# A helical minibinder against a staphylococcal DUF1381 protein

Target sequence: MLERKEQSFYLVEVDKETGKEYPMQKVYNGSAFSRTTSTFNAYKFDTSEKAKSACQLQNNMNEMFGETSIVYYAEENITRTLFNETGENIDNDTTESTSTQ

Starting binder sequence: MTPVEMVRELFGKLAEQGLGLFKENIDPEIAANLASLQGKSPEEMFDRSRAFLQRQIRERGLRPSPSMVDLHAMVLVRLAMLAERERLARAAQ

The target was a DUF1381 domain-containing protein from Staphylococcus, or possibly one domain of it, and the binder was a 93-residue miniprotein. All structures and binding effects described here were predicted by computation, and none was measured.

The site had two parts. A target helix presented a largely nonpolar face, including Ala54, Leu57, Met61, Met64 and Phe65, to binder helices 1 and 4. Beside it, a target loop and strand running from Tyr28 to Phe33 met binder helices 3 and 4. Each variant was made from the best design so far, called the baseline.

## Binder helix 4 across the site

Binder Val75 rested against target Leu57. With the substitution V75F, predicted affinity was far lower, and the starting design remained the baseline. The variant could not be placed reliably on the target, so its contacts were unknown. A phenyl ring may have been too large for the space that valine occupied.

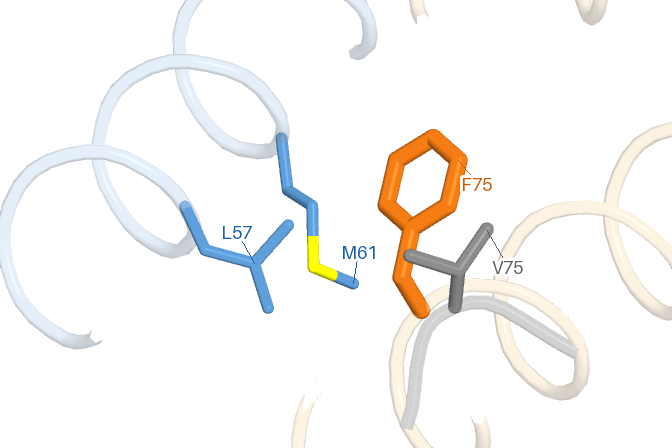
V75F is shown with target Leu57 and Met61, the old side chain in gray, the new one in orange and the target residues in blue. Throughout, dashed lines are the polar contacts of just the one model drawn; the text goes by what most predictions agree on, which may be fewer bonds.

L79V and L82H together changed binder leucines that both lay against target Phe65. This variant was predicted to bind far better and became the baseline. His82 kept the contact, Val79 only grazed the ring, and binder Met6 now reached it too. A smaller side chain beside a flat imidazole may have let the binder settle more closely around Phe65, although neither substitution was tested alone.

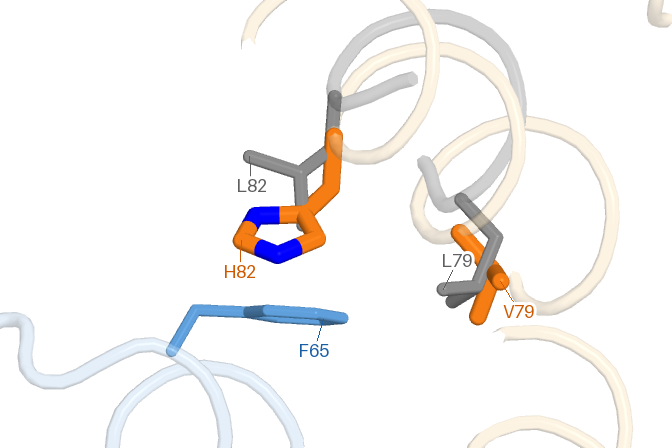
L79V and L82H are shown with target Phe65.

N25D altered a binder loop residue with no lasting target contact, while the accompanying M74T replaced a methionine that touched target Ser31 and Phe33. The pair was computed to be strongly unfavorable and was dropped. Asp25 likewise made no steady contact. Thr74 hydrogen-bonded to the backbone of target Ser31 and touched Met61, but lost Phe33, suggesting that it was too short to fill the methionine's place.

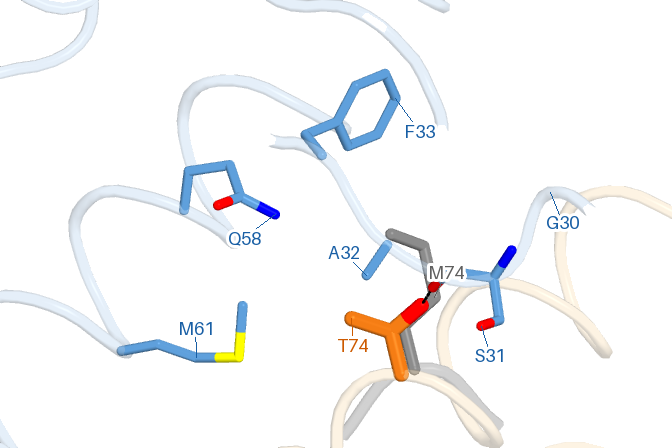
M74T is shown with target Ser31, Phe33, Met61 and their neighbors.

M74T was then made alone, again removing the methionine from target Ser31 and Phe33. It was predicted to diminish binding greatly, and the baseline kept Met74. The threonine touched only target Met61, and binder Met6 lost its contact with target Phe65. N25D was thus unnecessary for a large loss. A long, flexible side chain probably followed the target strand in a way that short, branched threonine could not.

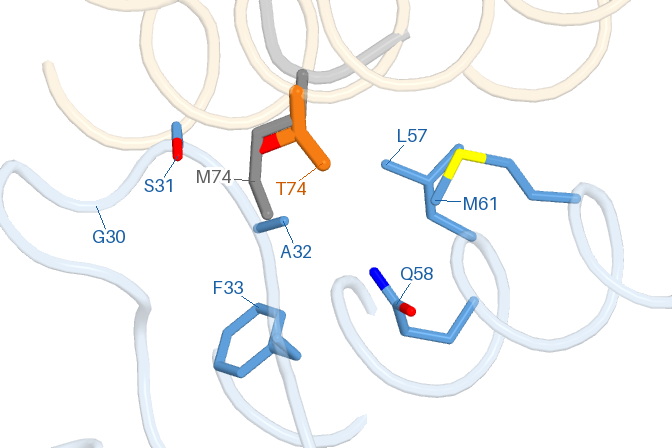
M74T is shown with target Ser31, Phe33, Leu57, Met61 and nearby residues.

## Binder helix 1 and the target helix

Binder Leu10 sat among target Asn60, Met61 and Met64, and Val77, on helix 4, touched target Ser31. The variant combining L10V and V77F was predicted to bind far worse and was set aside. Val10 lost Asn60, while Phe77 met target Tyr28 and Ala32. Binder Arg78 gained a hydrogen bond to target Asn62, but binder Gln17 and Glu43 parted from target Ser53 and Asn29, respectively. Thinner packing at position 10, added bulk at 77, or both could have been responsible.

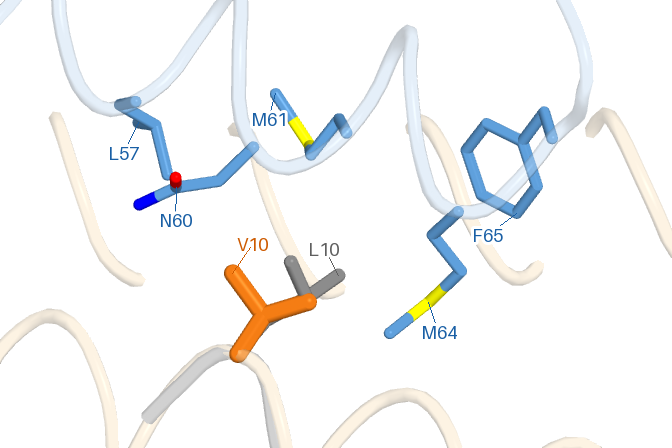
L10V is shown with target Leu57, Asn60, Met61, Met64 and Phe65.

L10M changed the same leucine, this time alongside R78S, which removed a helix 4 arginine lying across target Met61 and Phe65. Predicted affinity was much lower, and the baseline stood. No dependable bound arrangement emerged. Serine may have left the nonpolar patch uncovered, but its effect could not be separated from that of L10M.

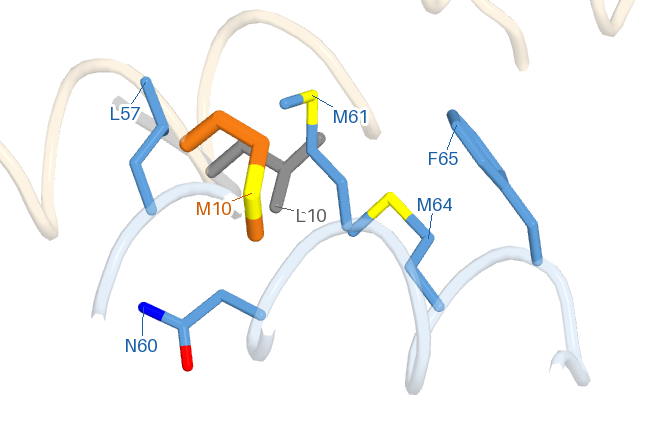
L10M is shown with target Leu57, Asn60, Met61, Met64 and Phe65.

E9I and L19K replaced binder Glu9, which leaned on target Met64, and the loop residue Leu19, which only brushed target Ser53. Predicted affinity was essentially unchanged, and neither was kept. Ile9 still touched Met64, and Lys19 formed a salt bridge with target Glu49, but binder Gln17 lost its hydrogen bonds to target Ser53 and Gln56. The gain and the losses may have offset each other.

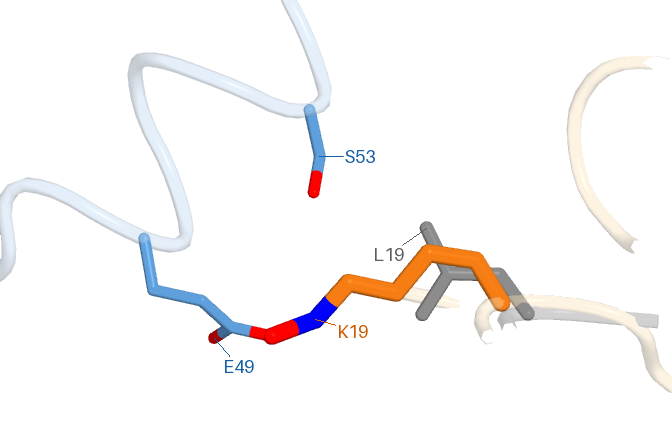
L19K is shown with target Glu49 and Ser53.

E9R and K13Q changed the binder residues resting on target Met64 and Asn60, respectively. The combination was computed to be highly unfavorable and was discarded. Arg9 scarcely reached Met64, although Gln13 touched target Leu57 and hydrogen-bonded to Asn60. Among other changes, binder Met6 lost target Phe65 and binder Phe46 lost target Gly30. The pair may have disturbed the seating of the binder, with neither substitution clearly to blame.

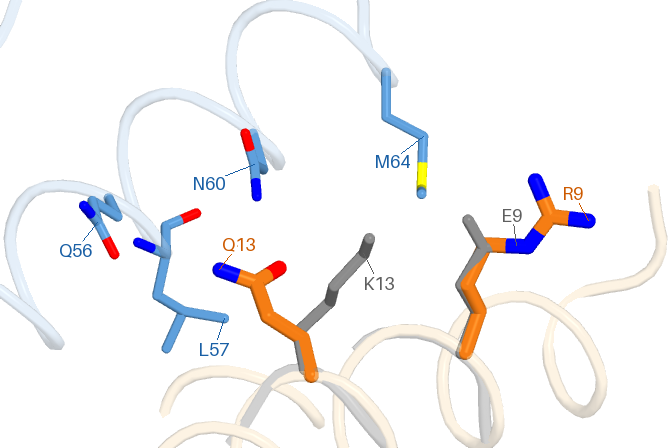
E9R and K13Q are shown with target Gln56, Leu57, Asn60 and Met64, with the old binder superimposed on the new pose.

## Around target Ser53 and Ser31

Binder Leu71, on helix 4, covered target Ala54 and Leu57. L71R was predicted to diminish binding and was not retained. The arginine hydrogen-bonded to target Ser53 but gave up the leucine's packing. A polar contact was apparently poor compensation for leaving this hydrophobic surface.

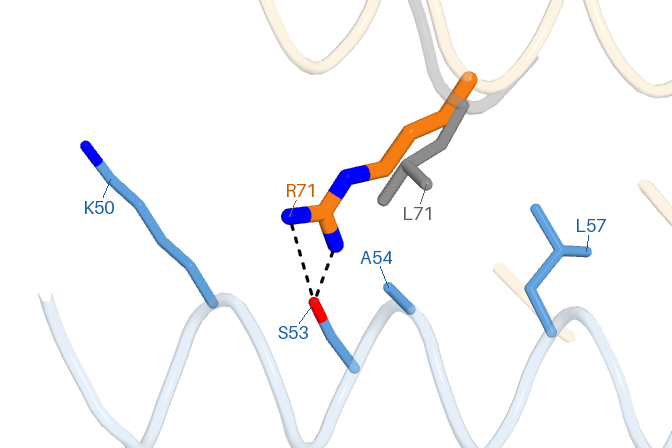
L71R is shown with target Lys50, Ser53, Ala54 and Leu57.

L71Y put an aromatic ring in place of the same leucine over target Ala54 and Leu57. The variant was predicted to bind about as well as the baseline, which kept Leu71. Tyrosine preserved that packing, touched target Ser53 and hydrogen-bonded to the backbone of target Lys50, while binder Val75 lost Leu57. Taken with L71R, this suggested that nonpolar coverage mattered more here than an added hydrogen bond.

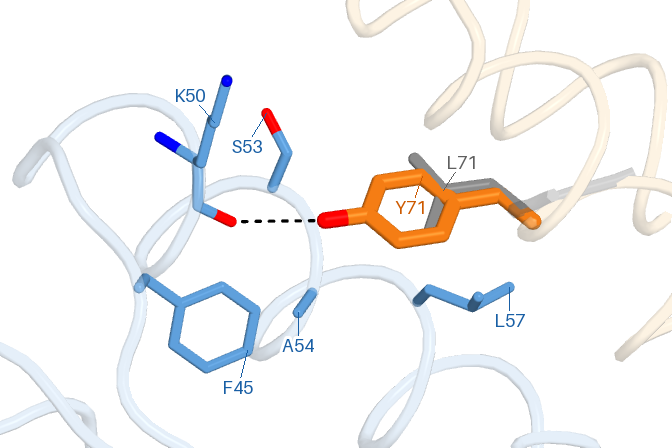
L71Y is shown with target Phe45, Lys50, Ser53, Ala54 and Leu57.

V77R replaced the binder valine next to target Ser31. Predicted affinity was lower, so valine stayed. Arg77 still touched Ser31 and added a hydrogen bond to its backbone, so the contacts did not explain the result. The cost of confining a flexible, charged group and stripping away its water was one possible cause.

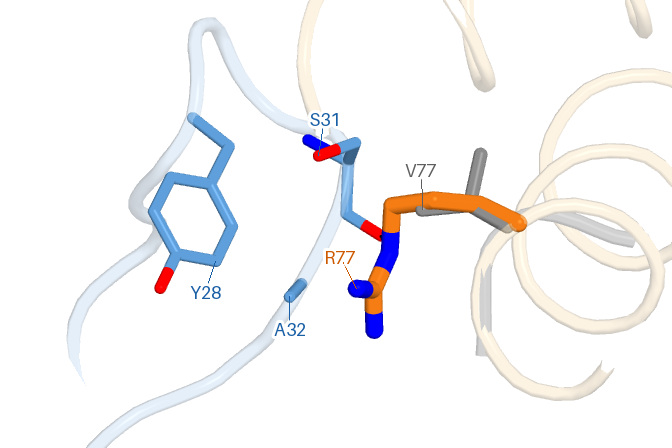
V77R is shown with target Tyr28, Ser31 and Ala32.

Binder Ser67, near the start of helix 4, had no persistent partner on the target. S67H was predicted to boost binding and was carried forward. The histidine lay against target Phe45 and Lys50 and hydrogen-bonded to Ser53 and the Lys50 backbone. Binder Leu71 also gained contact with Ser53, while binder Gln17 lost its bond to that residue's backbone. The imidazole probably extended the interface by offering both a flat face and polar nitrogens.

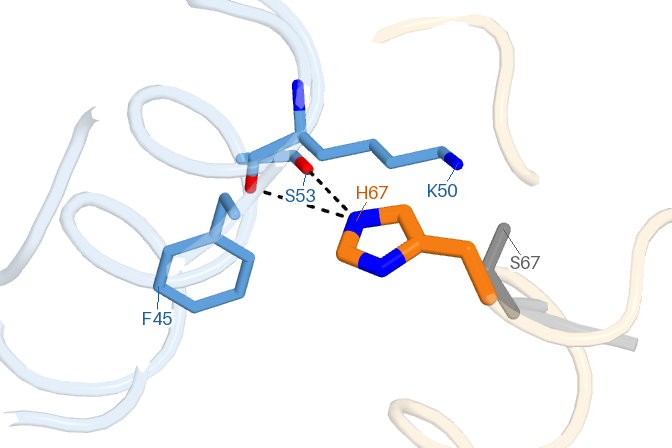
S67H is shown with target Phe45, Lys50 and Ser53.

H67Q exchanged that histidine, with its contacts to target Phe45, Lys50 and Ser53, for glutamine. The variant was predicted to bind much worse, and His67 remained. Gln67 kept Phe45 but bonded instead to the backbone of target Lys44 and Asp46, and the binder shifted, rearranging the contacts of helix 1. A flexible amide seemed unable to reproduce the geometry of the ring.

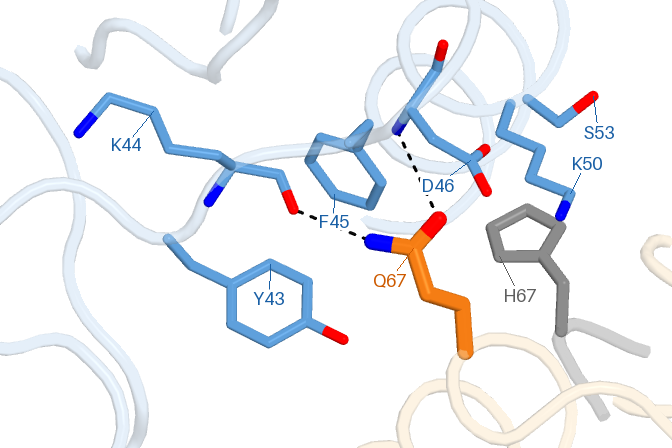
H67Q is shown with target Lys44, Phe45, Asp46, Lys50 and Ser53.

## The target's Tyr28 loop and Phe65 patch

Binder Glu43, on helix 3, touched target Tyr28 and Asn29. E43D was computed to be roughly neutral and was not adopted. The shorter aspartate made only glancing contact with either residue, which suggested that this packing contributed little.

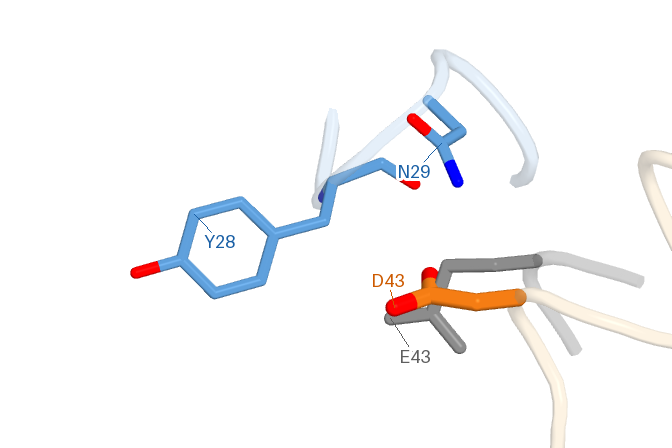
E43D is shown with target Tyr28 and Asn29.

In this baseline, binder Arg78 lay across target Met61 and Phe65 and also formed a salt bridge with target Glu67. R78L was computed to be unfavorable, and arginine was retained. Leucine preserved the nonpolar contacts but could not pair with Glu67, and binder Val79 gained contact with Phe65 as binder Met6 lost it. Arginine probably served a double role, packing with its aliphatic stem and pairing with its charged tip.

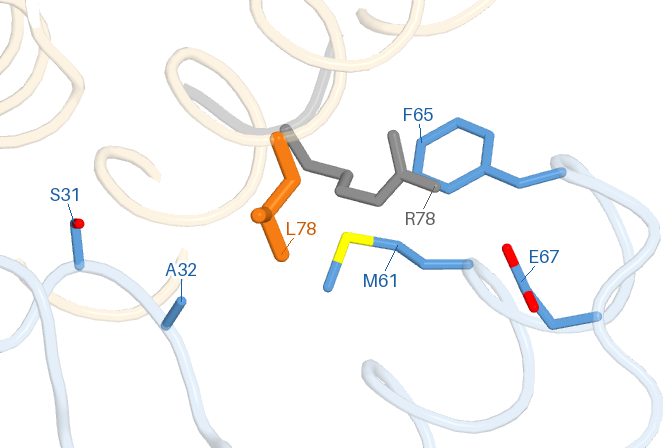
R78L is shown with target Ser31, Ala32, Met61, Phe65 and Glu67.

F46A removed a ring on binder helix 3 that lay along target Asn29, Gly30 and Ser31. Predicted affinity was higher, and the variant became the baseline. Ala46 touched target Tyr28, and binder Arg50 now rested on Asn29, hydrogen-bonding to its backbone and to Ser31. Binder Glu43, Leu71 and Val77 lost contact with target Asn29, Ser53 and Ser31, respectively. The ring had probably kept Arg50 from a polar stretch better suited to hydrogen bonding.

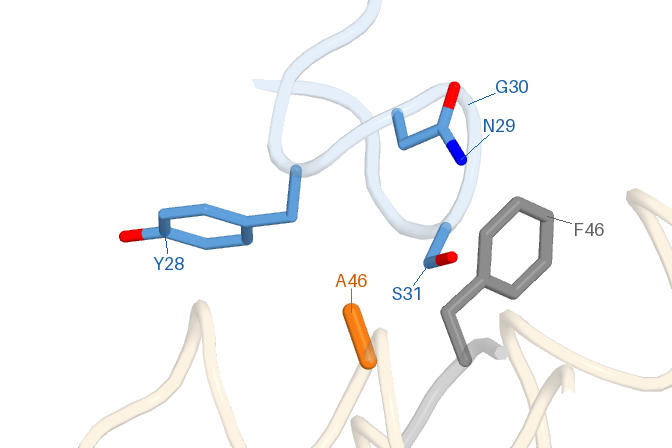
F46A is shown with target Tyr28, Asn29, Gly30 and Ser31.

## The interface as a whole

The best design carried F46A, S67H, L79V and L82H. It was predicted to bind far better than the starting design, and its interface was modelled with confidence.

Final binder sequence: MTPVEMVRELFGKLAEQGLGLFKENIDPEIAANLASLQGKSPEEMADRSRAFLQRQIRERGLRPSPHMVDLHAMVLVRVAMHAERERLARAAQ

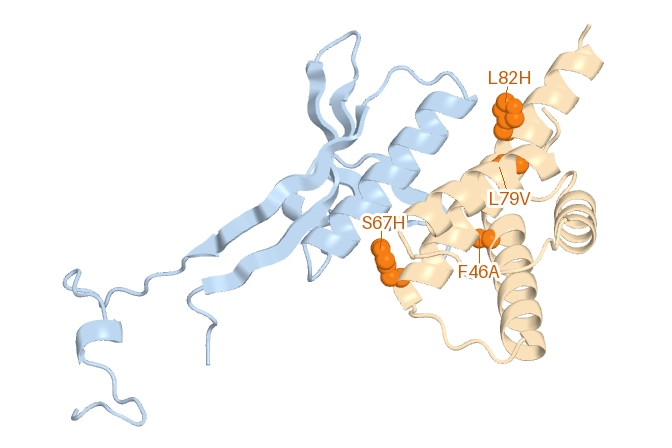
The final complex is shown with the target in pale blue, the binder in pale orange and the side chains that differ from the start as orange spheres.

The predictions favored a closely fitted nonpolar center. On the binder, this meant a long methionine at 74 reaching target Phe33, a compact valine at 75 against target Leu57, and leucine or tyrosine at 71 over target Ala54 and Leu57. Binder Met6, Leu10 and Leu14 covered the target helix alongside them, although Leu10 was changed only in pairs and the other two were never varied. Near target Phe65, binder Val79 and His82 were favored together, with Arg78 supplying both packing and a charge for target Glu67.

At the polar edges, the predictions favored histidine at binder position 67 and a small residue at 46, which apparently let binder Arg50 reach target Asn29 and Ser31. Binder position 43 accepted either acidic residue. The substitutions to avoid were a bulky ring at 75, threonine at 74, arginine at 71 or 77, glutamine at 67 and loss of the arginine at 78. New hydrogen bonds appeared in favorable and unfavorable variants alike, and accompanied higher predicted affinity only where the central packing was preserved.